# A nanobody against an acidic helix of an anti-sigma factor antagonist

The most distinctive residue of this site was a glutamate, projecting from a target helix and cradled by the backbone of a nanobody loop. The target was an anti-sigma factor antagonist from Promicromonosporaceae. Every structure and outcome described here reflects how a prediction model saw the interface, and none was measured at the bench.

Target sequence: MDHDSSSDPGPNSGIASRTTEEATVLTLWGEVDAALREAASDAMAALAGRGTAHPIVLDTRDVTFIDSSGVAFILQVYMLGQETGTSVSLYQPSEAVAEVLEMVGMGGRIPLAEAEPAGRAG

Starting nanobody: QLQLVESGGGLVQAGGSLRLSCTASGRVARAGWFRQGPGKEREFVARILWASGIAYYADSVKGRFTISRDNAKNTLYLQMNSLKSEDTAVYYCAAAKKLGPGSFDNYDSWGKGTRVTVSS

The predicted pose of the binder on its target:
Amino acid sequence: MDHDSSSDPGPNSGIASRTTEEATVLTLWGEVDAALREAASDAMAALAGRGTAHPIVLDTRDVTFIDSSGVAFILQVYMLGQETGTSVSLYQPSEAVAEVLEMVGMGGRIPLAEAEPAGRAG
Amino acid sequence: QLQLVESGGGLVQAGGSLRLSCTASGRVARAGWFRQGPGKEREFVARILWASGIAYYADSVKGRFTISRDNAKNTLYLQMNSLKSEDTAVYYCAAAKKLGPGSFDNYDSWGKGTRVTVSS
Repeated sequence: MDHDSSSDPGPNSGIASRTTEEATVLTLWGEVDAALREAASDAMAALAGRGTAHPIVLDTRDVTFIDSSGVAFILQVYMLGQETGTSVSLYQPSEAVAEVLEMVGMGGRIPLAEAEPAGRAG
Repeated sequence: QLQLVESGGGLVQAGGSLRLSCTASGRVARAGWFRQGPGKEREFVARILWASGIAYYADSVKGRFTISRDNAKNTLYLQMNSLKSEDTAVYYCAAAKKLGPGSFDNYDSWGKGTRVTVSS
């Protein structure tokens, strides 16, 4: 079980999805750039293949760097929500994410998800 | 360069509250509060992105301080609750007219400061 080794640390950067009863949560962390293209494609496929319209929550609190590729992924998720009538929200965006969205004119366009009292980033 | 004018400082007892204001003379993209206590280096307190209103705080003030802005008045605020003696400092507002890559801590304009003294 080479890939299931307990001594193997998780990736420093990534995109993962999970579905709960209430939402599909996309978690982005670390350096979100073109190296994550396959993970981004997998996440988009998971969203496109779902049988019910669930709200989409982008959890970006642990993103330390994001470039034009990462912004394009976030905007692609947002546009999918607009096209399908599915709400998209940001949960506790890191400074890196919030600033780049503001720079590209998306400041305040993606609503914030409700935060836990202790878990909200700022 | 923006002209930034702070107000609202003063003497307050521990556990009390104060609200600081900072009025800017022109467009702001990011604004923040910094402070310098007696014999200490200036330190970050809070910052806000002007368009979105999203705010970030130093750990030492989370849950006690709230940064906000009023776009119509072009004014930045810092609501300070549950004040402690270690909050005693000169508080400075700072602003950047434009955002740029890796610029979280870059501010191109600074106020002259307003003094906050927290007595025990």

Residues are numbered sequentially along each chain, without an antibody numbering scheme. The cradled glutamate was target Glu102, which hydrogen-bonded to the backbone of binder Trp50, Ala51 and Ser52 in CDR2, and to the Ser52 side chain. On the same helix, target Glu95 and Glu99 formed salt bridges with binder Arg47 and Arg30, respectively. Binder Leu49, Leu99, Pro101 and Phe104 lay against this helix, while binder Tyr56 bonded to the backbone of target Pro93 and Ser94, and binder Ile54 met target Leu112. A script chose the mutations, and each design was built on and compared with the current lead, the best design up to that point.

## CDR3 near target Met103, and the salt bridge to target Glu95

The first design, p.Pro101Gln, was predicted to stabilize the complex. Binder Pro101 had rested on target Met103, whereas the glutamine found no steady partner, so the contacts did not explain the gain. Replacing proline frees the backbone and restores an amide hydrogen, which may have suited CDR3. The mutation was carried forward.

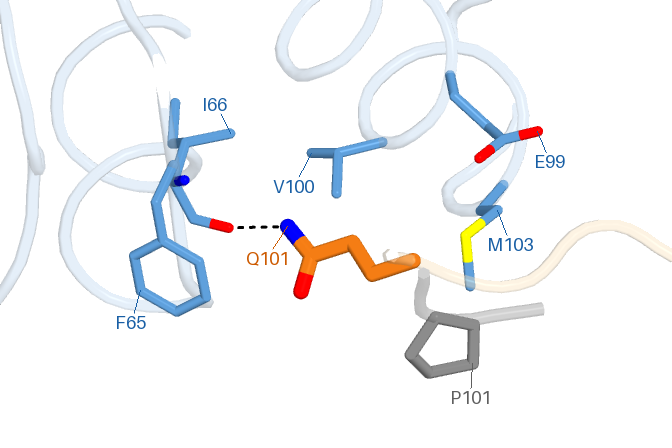
The p.Pro101Gln site near target Phe65, Ile66 and Met103, with the old side chain in gray, the new one in orange and target residues in blue. Here and below, any dashes link polar atoms that lie close in one sampled model; the text goes by what most predictions agree on, which may be fewer bonds.

With p.Arg47Thr/p.Gly100Asp, the modelled interface deteriorated severely, and the nanobody could no longer be placed with confidence. In the current lead, binder Arg47 paired with target Glu95, and binder Gly100 grazed target Glu99 and Met103. Removing a positive charge while adding a negative one probably suited this acidic helix poorly, although the two effects could not be separated. Neither mutation was kept.

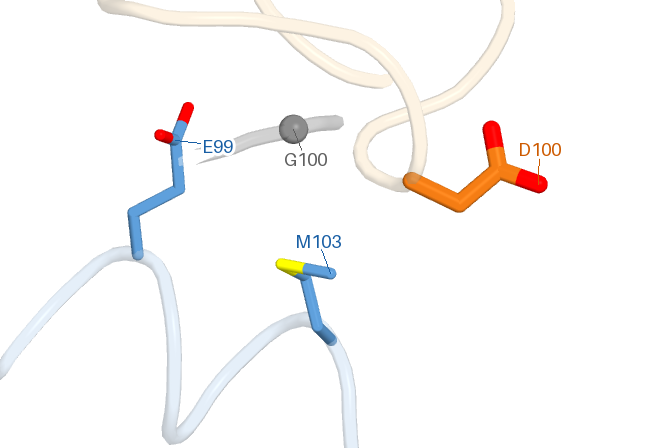
The p.Gly100Asp mutation laid onto the earlier design's pose, beside target Glu99 and Met103.

Predicted affinity was higher for p.Ala31Met/p.Gly100Val, which became the current lead. Binder position 31 had no lasting contact before or after, and the valine only brushed target Glu99. The gains appeared next door, where binder Gln101 settled against target Met103 and the backbone of binder Gly102 hydrogen-bonded to target Glu99. Valine is more restricted than glycine and may have steadied the loop, but an indirect contribution from the methionine was also possible.

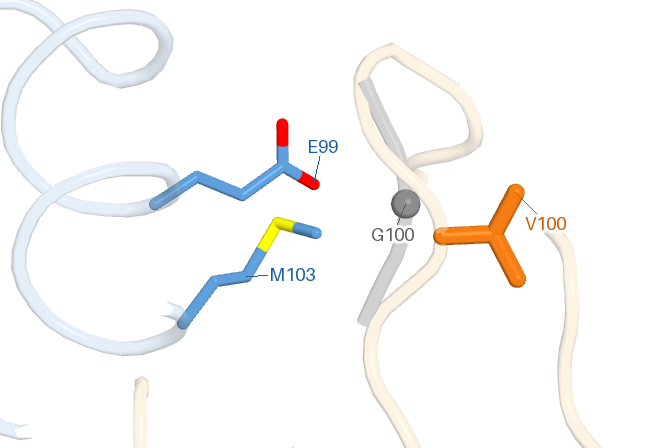
The p.Gly100Val mutation with target Glu99 and Met103.

## The CDR2 turn around target Glu102, and its CDR3 neighbours

The pair p.Ser52Thr/p.Phe104Leu was predicted to impair binding greatly, leaving no reliable pose, and was dropped. Binder Ser52 had held target Glu102 through both backbone and hydroxyl while touching target Gly107, and binder Phe104 had covered target Glu95 and Glu99. Threonine retains a hydroxyl, but its extra methyl might crowd a tight turn, and leucine lacks the broad face of a ring. Either or both could have been responsible.

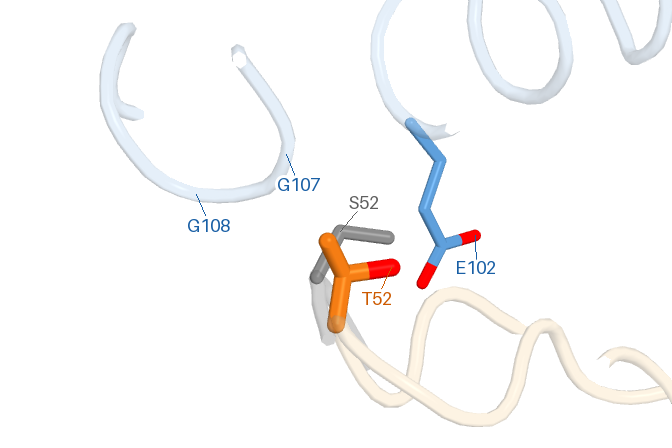
The p.Ser52Thr mutation with target Glu102, Gly107 and Gly108.

The modelled interaction got stronger with p.Ala51Ile/p.Ser103Gln, and both mutations were retained. Like the alanine, binder Ile51 bonded through its backbone to target Glu102 and lay against that residue and target Gly107. Binder position 103 gave up a marginal contact with target Glu99, against which binder Leu49 now packed. The larger isoleucine may have filled the surface better, though this design did not isolate its effect.

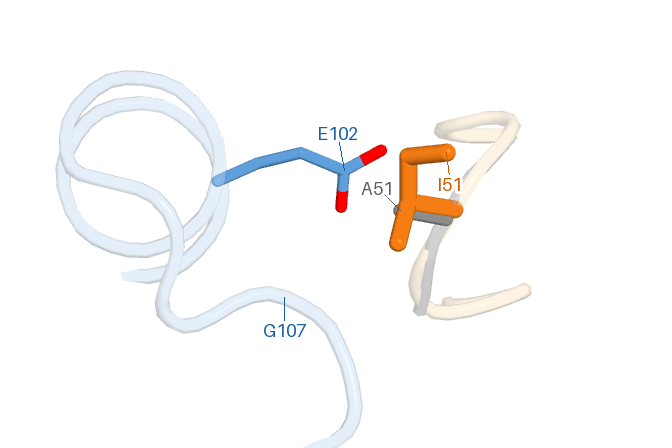
The p.Ala51Ile mutation with target Glu102 and Gly107.

Next, the reversion p.Gln101Pro was predicted to destabilize the complex. In the current lead, binder Gln101 had come to hydrogen-bond to the backbone of target Ile66 and to rest on target Val100 and Met103. Proline kept only the methionine contact. Binder Gly102 also lost its bond to target Glu99, and binder Arg47 its packing against target Glu95, although binder Phe104 reached target Ala96. Glutamine stayed, and it appeared to support the surrounding loop as well as making contacts of its own.

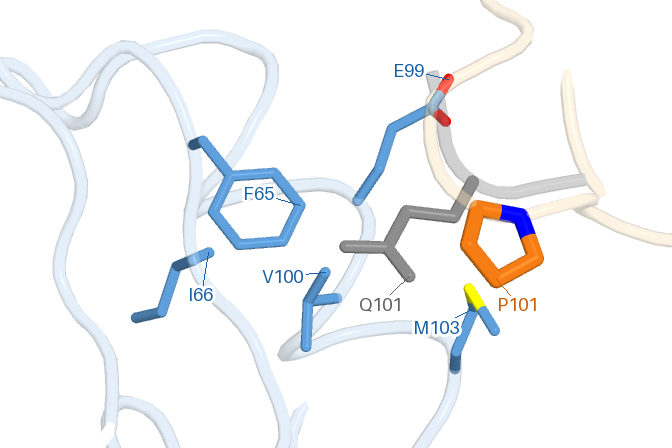
The p.Gln101Pro mutation with target Ile66, Glu99, Val100 and Met103.

For p.Ile51Leu/p.Val100Ala, predicted affinity was much lower, so the current lead stood. Binder Leu51 preserved the isoleucine's contacts and added target Gly105, binder Ala100 skimmed target Glu99 and Met103, and binder Tyr56 gained target Ala98. However, the bond from binder Gly102 to target Glu99 disappeared again, along with the packing of binder Arg47 against target Glu95. A looser CDR3 was a plausible cause, but the contacts hardly accounted for so large a drop, and the leucine could not be cleared.

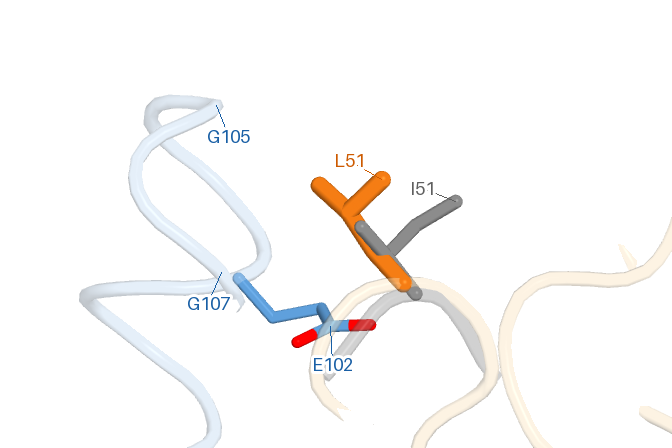
The p.Ile51Leu mutation with target Glu102, Gly105 and Gly107.

## CDR3 along the target helix

The design p.Ala29Ser/p.Phe104Tyr left predicted affinity about the same and was not adopted. Binder position 29 remained at the fringe of target Glu102, and binder Tyr104 covered target Glu95 and Glu99 as phenylalanine had. An aromatic ring can lie along the methylene groups of a glutamate, and here either ring seemed to serve.

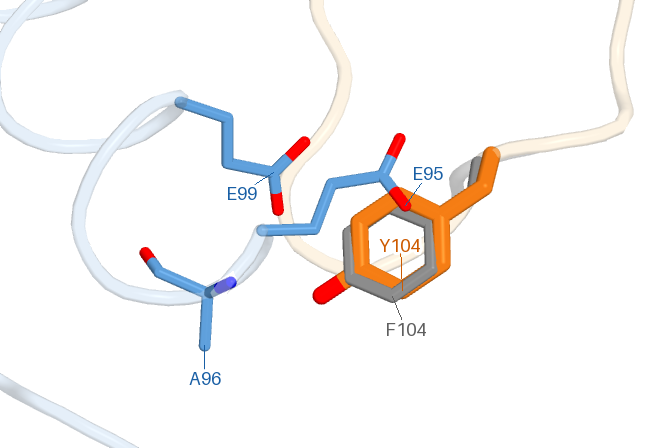
The p.Phe104Tyr mutation with target Glu95, Ala96 and Glu99.

With p.Tyr107Phe, the strength of the modelled interaction was essentially unchanged. Neither ring at binder position 107 engaged the target steadily, which probably made the hydroxyl dispensable to the interface. A new contact between binder Phe104 and target Ala96 brought no evident benefit, and the tyrosine remained.

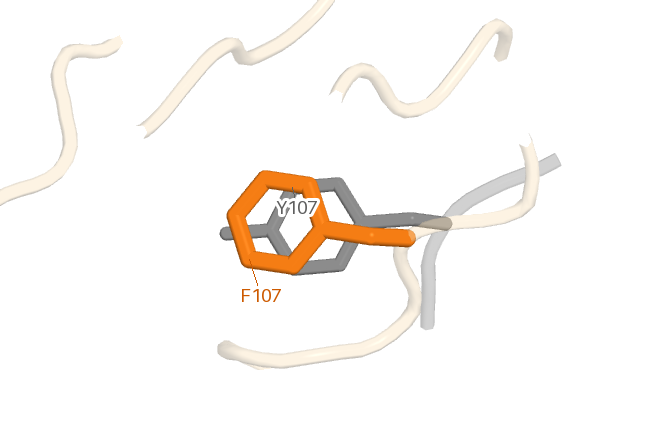
The p.Tyr107Phe mutation, with no target residue near enough to be drawn.

The double reversion p.Gln101Pro/p.Gln103Ser was predicted to impair binding and was set aside. Binder Ser103 recovered its glancing contact with target Glu99, but otherwise the changes repeated those seen with proline alone. Binder position 101 let go of target Ile66 and Val100, binder Gly102 lost its hydrogen bond, and binder Arg47 lost its packing. Restoring the serine thus did not rescue the proline.

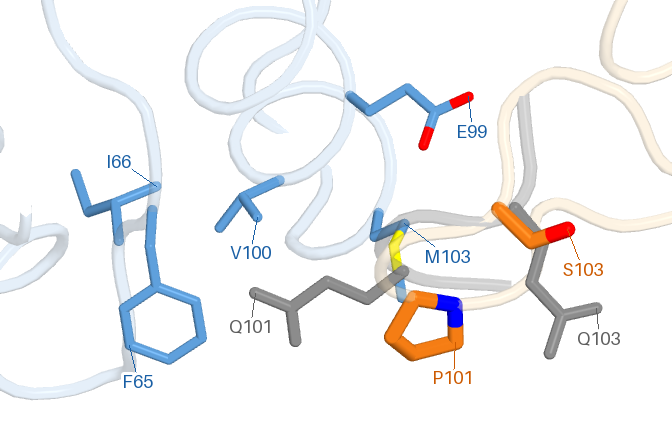
The p.Gln101Pro/p.Gln103Ser mutations with target Ile66, Glu99, Val100 and Met103.

## The helix face from target Glu95 to Met103

The modelled interface deteriorated with p.Tyr56Trp/p.Gly102Met, and the pair was discarded. Binder Trp56 lay against target Glu95 and Ala98 but lacked the tyrosine's hydrogen bonds to the backbone of target Pro93 and Ser94. Binder Met102 reached target Phe65, without the glycine's backbone bond to target Glu99. Both positions had exchanged directional polar contacts for nonpolar bulk, apparently a poor trade in at least one of them.

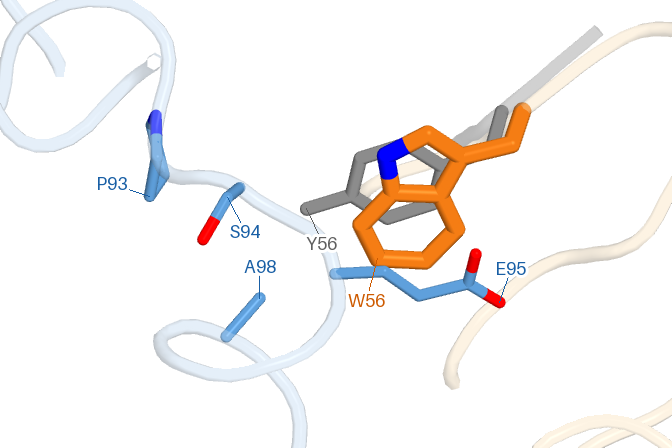
The p.Tyr56Trp mutation with target Pro93, Ser94, Glu95 and Ala98.

The combination p.Leu49Lys/p.Leu99Ile was predicted to destabilize the complex severely, and no dependable binding arrangement emerged. Binder Leu49 had sat on target Ala98 and Glu99, and binder Leu99 on target Glu102 and Met103. Lysine might seem attractive beside an acidic helix, but burying its charge in a packed position can be costly. Isoleucine branches closer to the backbone and may also have fitted badly. Both leucines stayed.

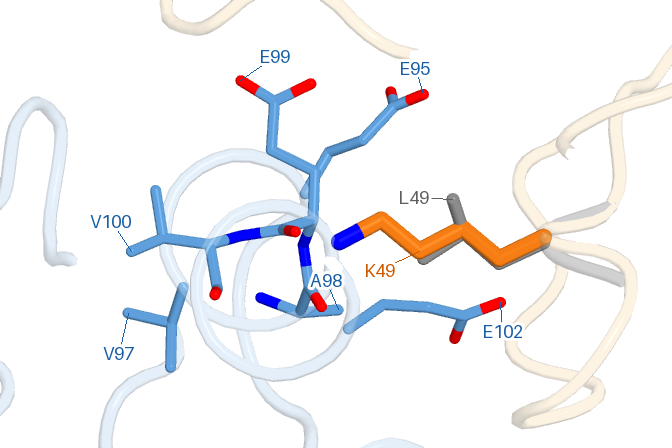
The p.Leu49Lys mutation laid onto the earlier design's pose, near target Glu95, Ala98, Glu99 and Glu102.

Predicted affinity was far lower for p.Ala29Asn/p.Arg47His, which was not taken forward. Binder Asn29 remained peripheral to target Glu102. Binder His47 hydrogen-bonded to target Glu95, replacing the arginine's salt bridge and packing, and binder Gly102 lost its bond to target Glu99. Histidine is shorter and mostly neutral, so the missing ion pair was the likelier cause. That reading also fitted the earlier threonine design, although neither changed the arginine alone.

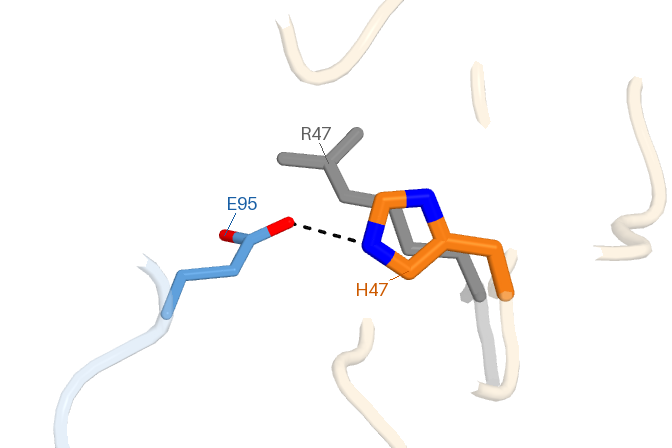
The p.Arg47His mutation with target Glu95.

## The CDR3 tip beside target Phe65

With p.Val100Glu/p.Gly102Arg, the modelled interaction got weaker. Binder Arg102 formed a salt bridge with target Glu31 and leaned on target Phe65, but the backbone bond to target Glu99 was gone, as was the packing of binder Arg47 against target Glu95. Binder Glu100 sat at the edge of target Glu99, where like charges may have repelled. The new ion pair apparently did not make up the difference, and the current lead was retained.

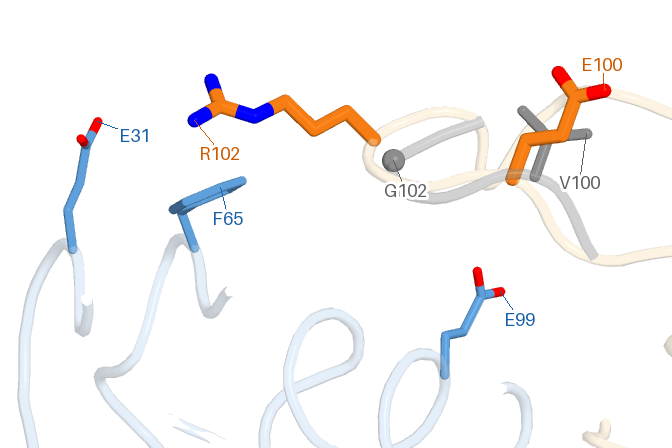
The p.Val100Glu/p.Gly102Arg mutations with target Glu31, Phe65 and Glu99.

The design p.Gly102Asn/p.Phe104Leu was predicted to impair binding and was not kept. Binder Asn102 touched target Phe65 and bonded to the backbone of target Ile66, in place of the glycine's bond to target Glu99. Binder Gln101 slipped off target Val100, and binder Arg47 again lost its packing. Binder Leu104 still covered target Glu95 and Glu99, which suggested that leucine alone might not explain the earlier collapse of p.Ser52Thr/p.Phe104Leu, though the backgrounds differed.

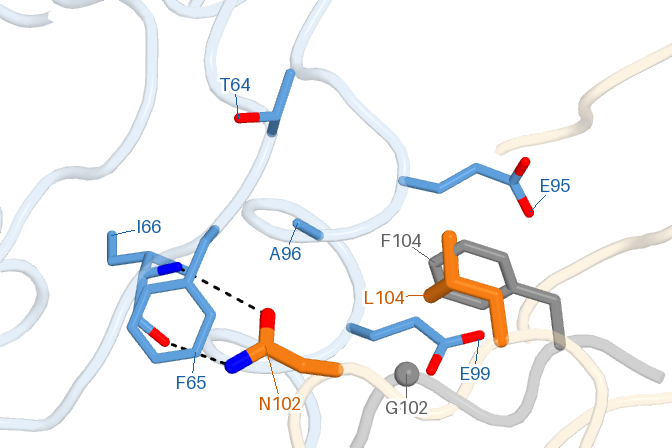
The p.Gly102Asn/p.Phe104Leu mutations with target Phe65, Ile66, Glu95 and Glu99.

## The interface as a whole

The best design overall was the fifth, carrying p.Ala31Met/p.Ala51Ile/p.Gly100Val/p.Pro101Gln/p.Ser103Gln. Its predicted affinity was far higher than that of the starting nanobody, and its interface was modelled with confidence.

Final nanobody: QLQLVESGGGLVQAGGSLRLSCTASGRVARMGWFRQGPGKEREFVARILWISGIAYYADSVKGRFTISRDNAKNTLYLQMNSLKSEDTAVYYCAAAKKLVQGQFDNYDSWGKGTRVTVSS

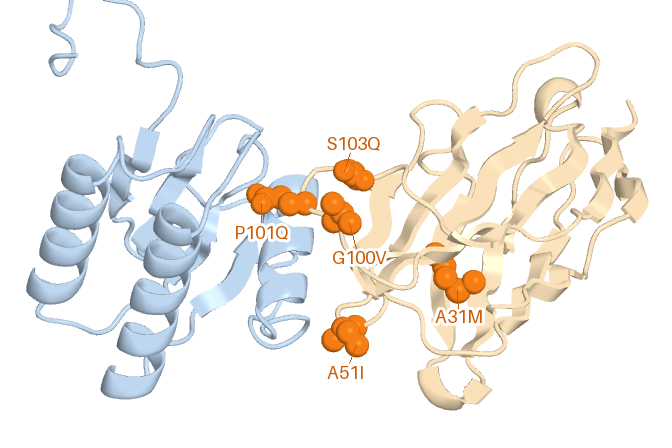
The whole final complex, with the target in pale blue, the binder in pale orange and side chains that differ from the start as orange spheres.

The predictions favored a binder that answered the helix's glutamates with polar partners: binder Arg47 for target Glu95, binder Arg30 and the Gly102 backbone for target Glu99, and the backbone of binder residues 50 to 52, plus the Ser52 hydroxyl, for target Glu102. Nonpolar packing came from binder Leu49, Ile51, Ile54, Leu99 and a ring at 104, either phenylalanine or tyrosine. At the edges, binder Tyr56 and Gln101 bonded to target backbone. Glutamine over proline at 101 was the best isolated preference. Most others, including valine at binder position 100, rested on paired mutations, and binder Arg30, Trp50 and Ile54 were never varied.

The predictions disfavored designs that removed binder Arg47 or Tyr56, put an acid at binder position 100, placed lysine at 49, or changed the branching at 51, 52 or 99. They also disfavored every design that replaced binder Gly102, where each larger side chain reached target Phe65 but the backbone hydrogen bond to target Glu99 was lost.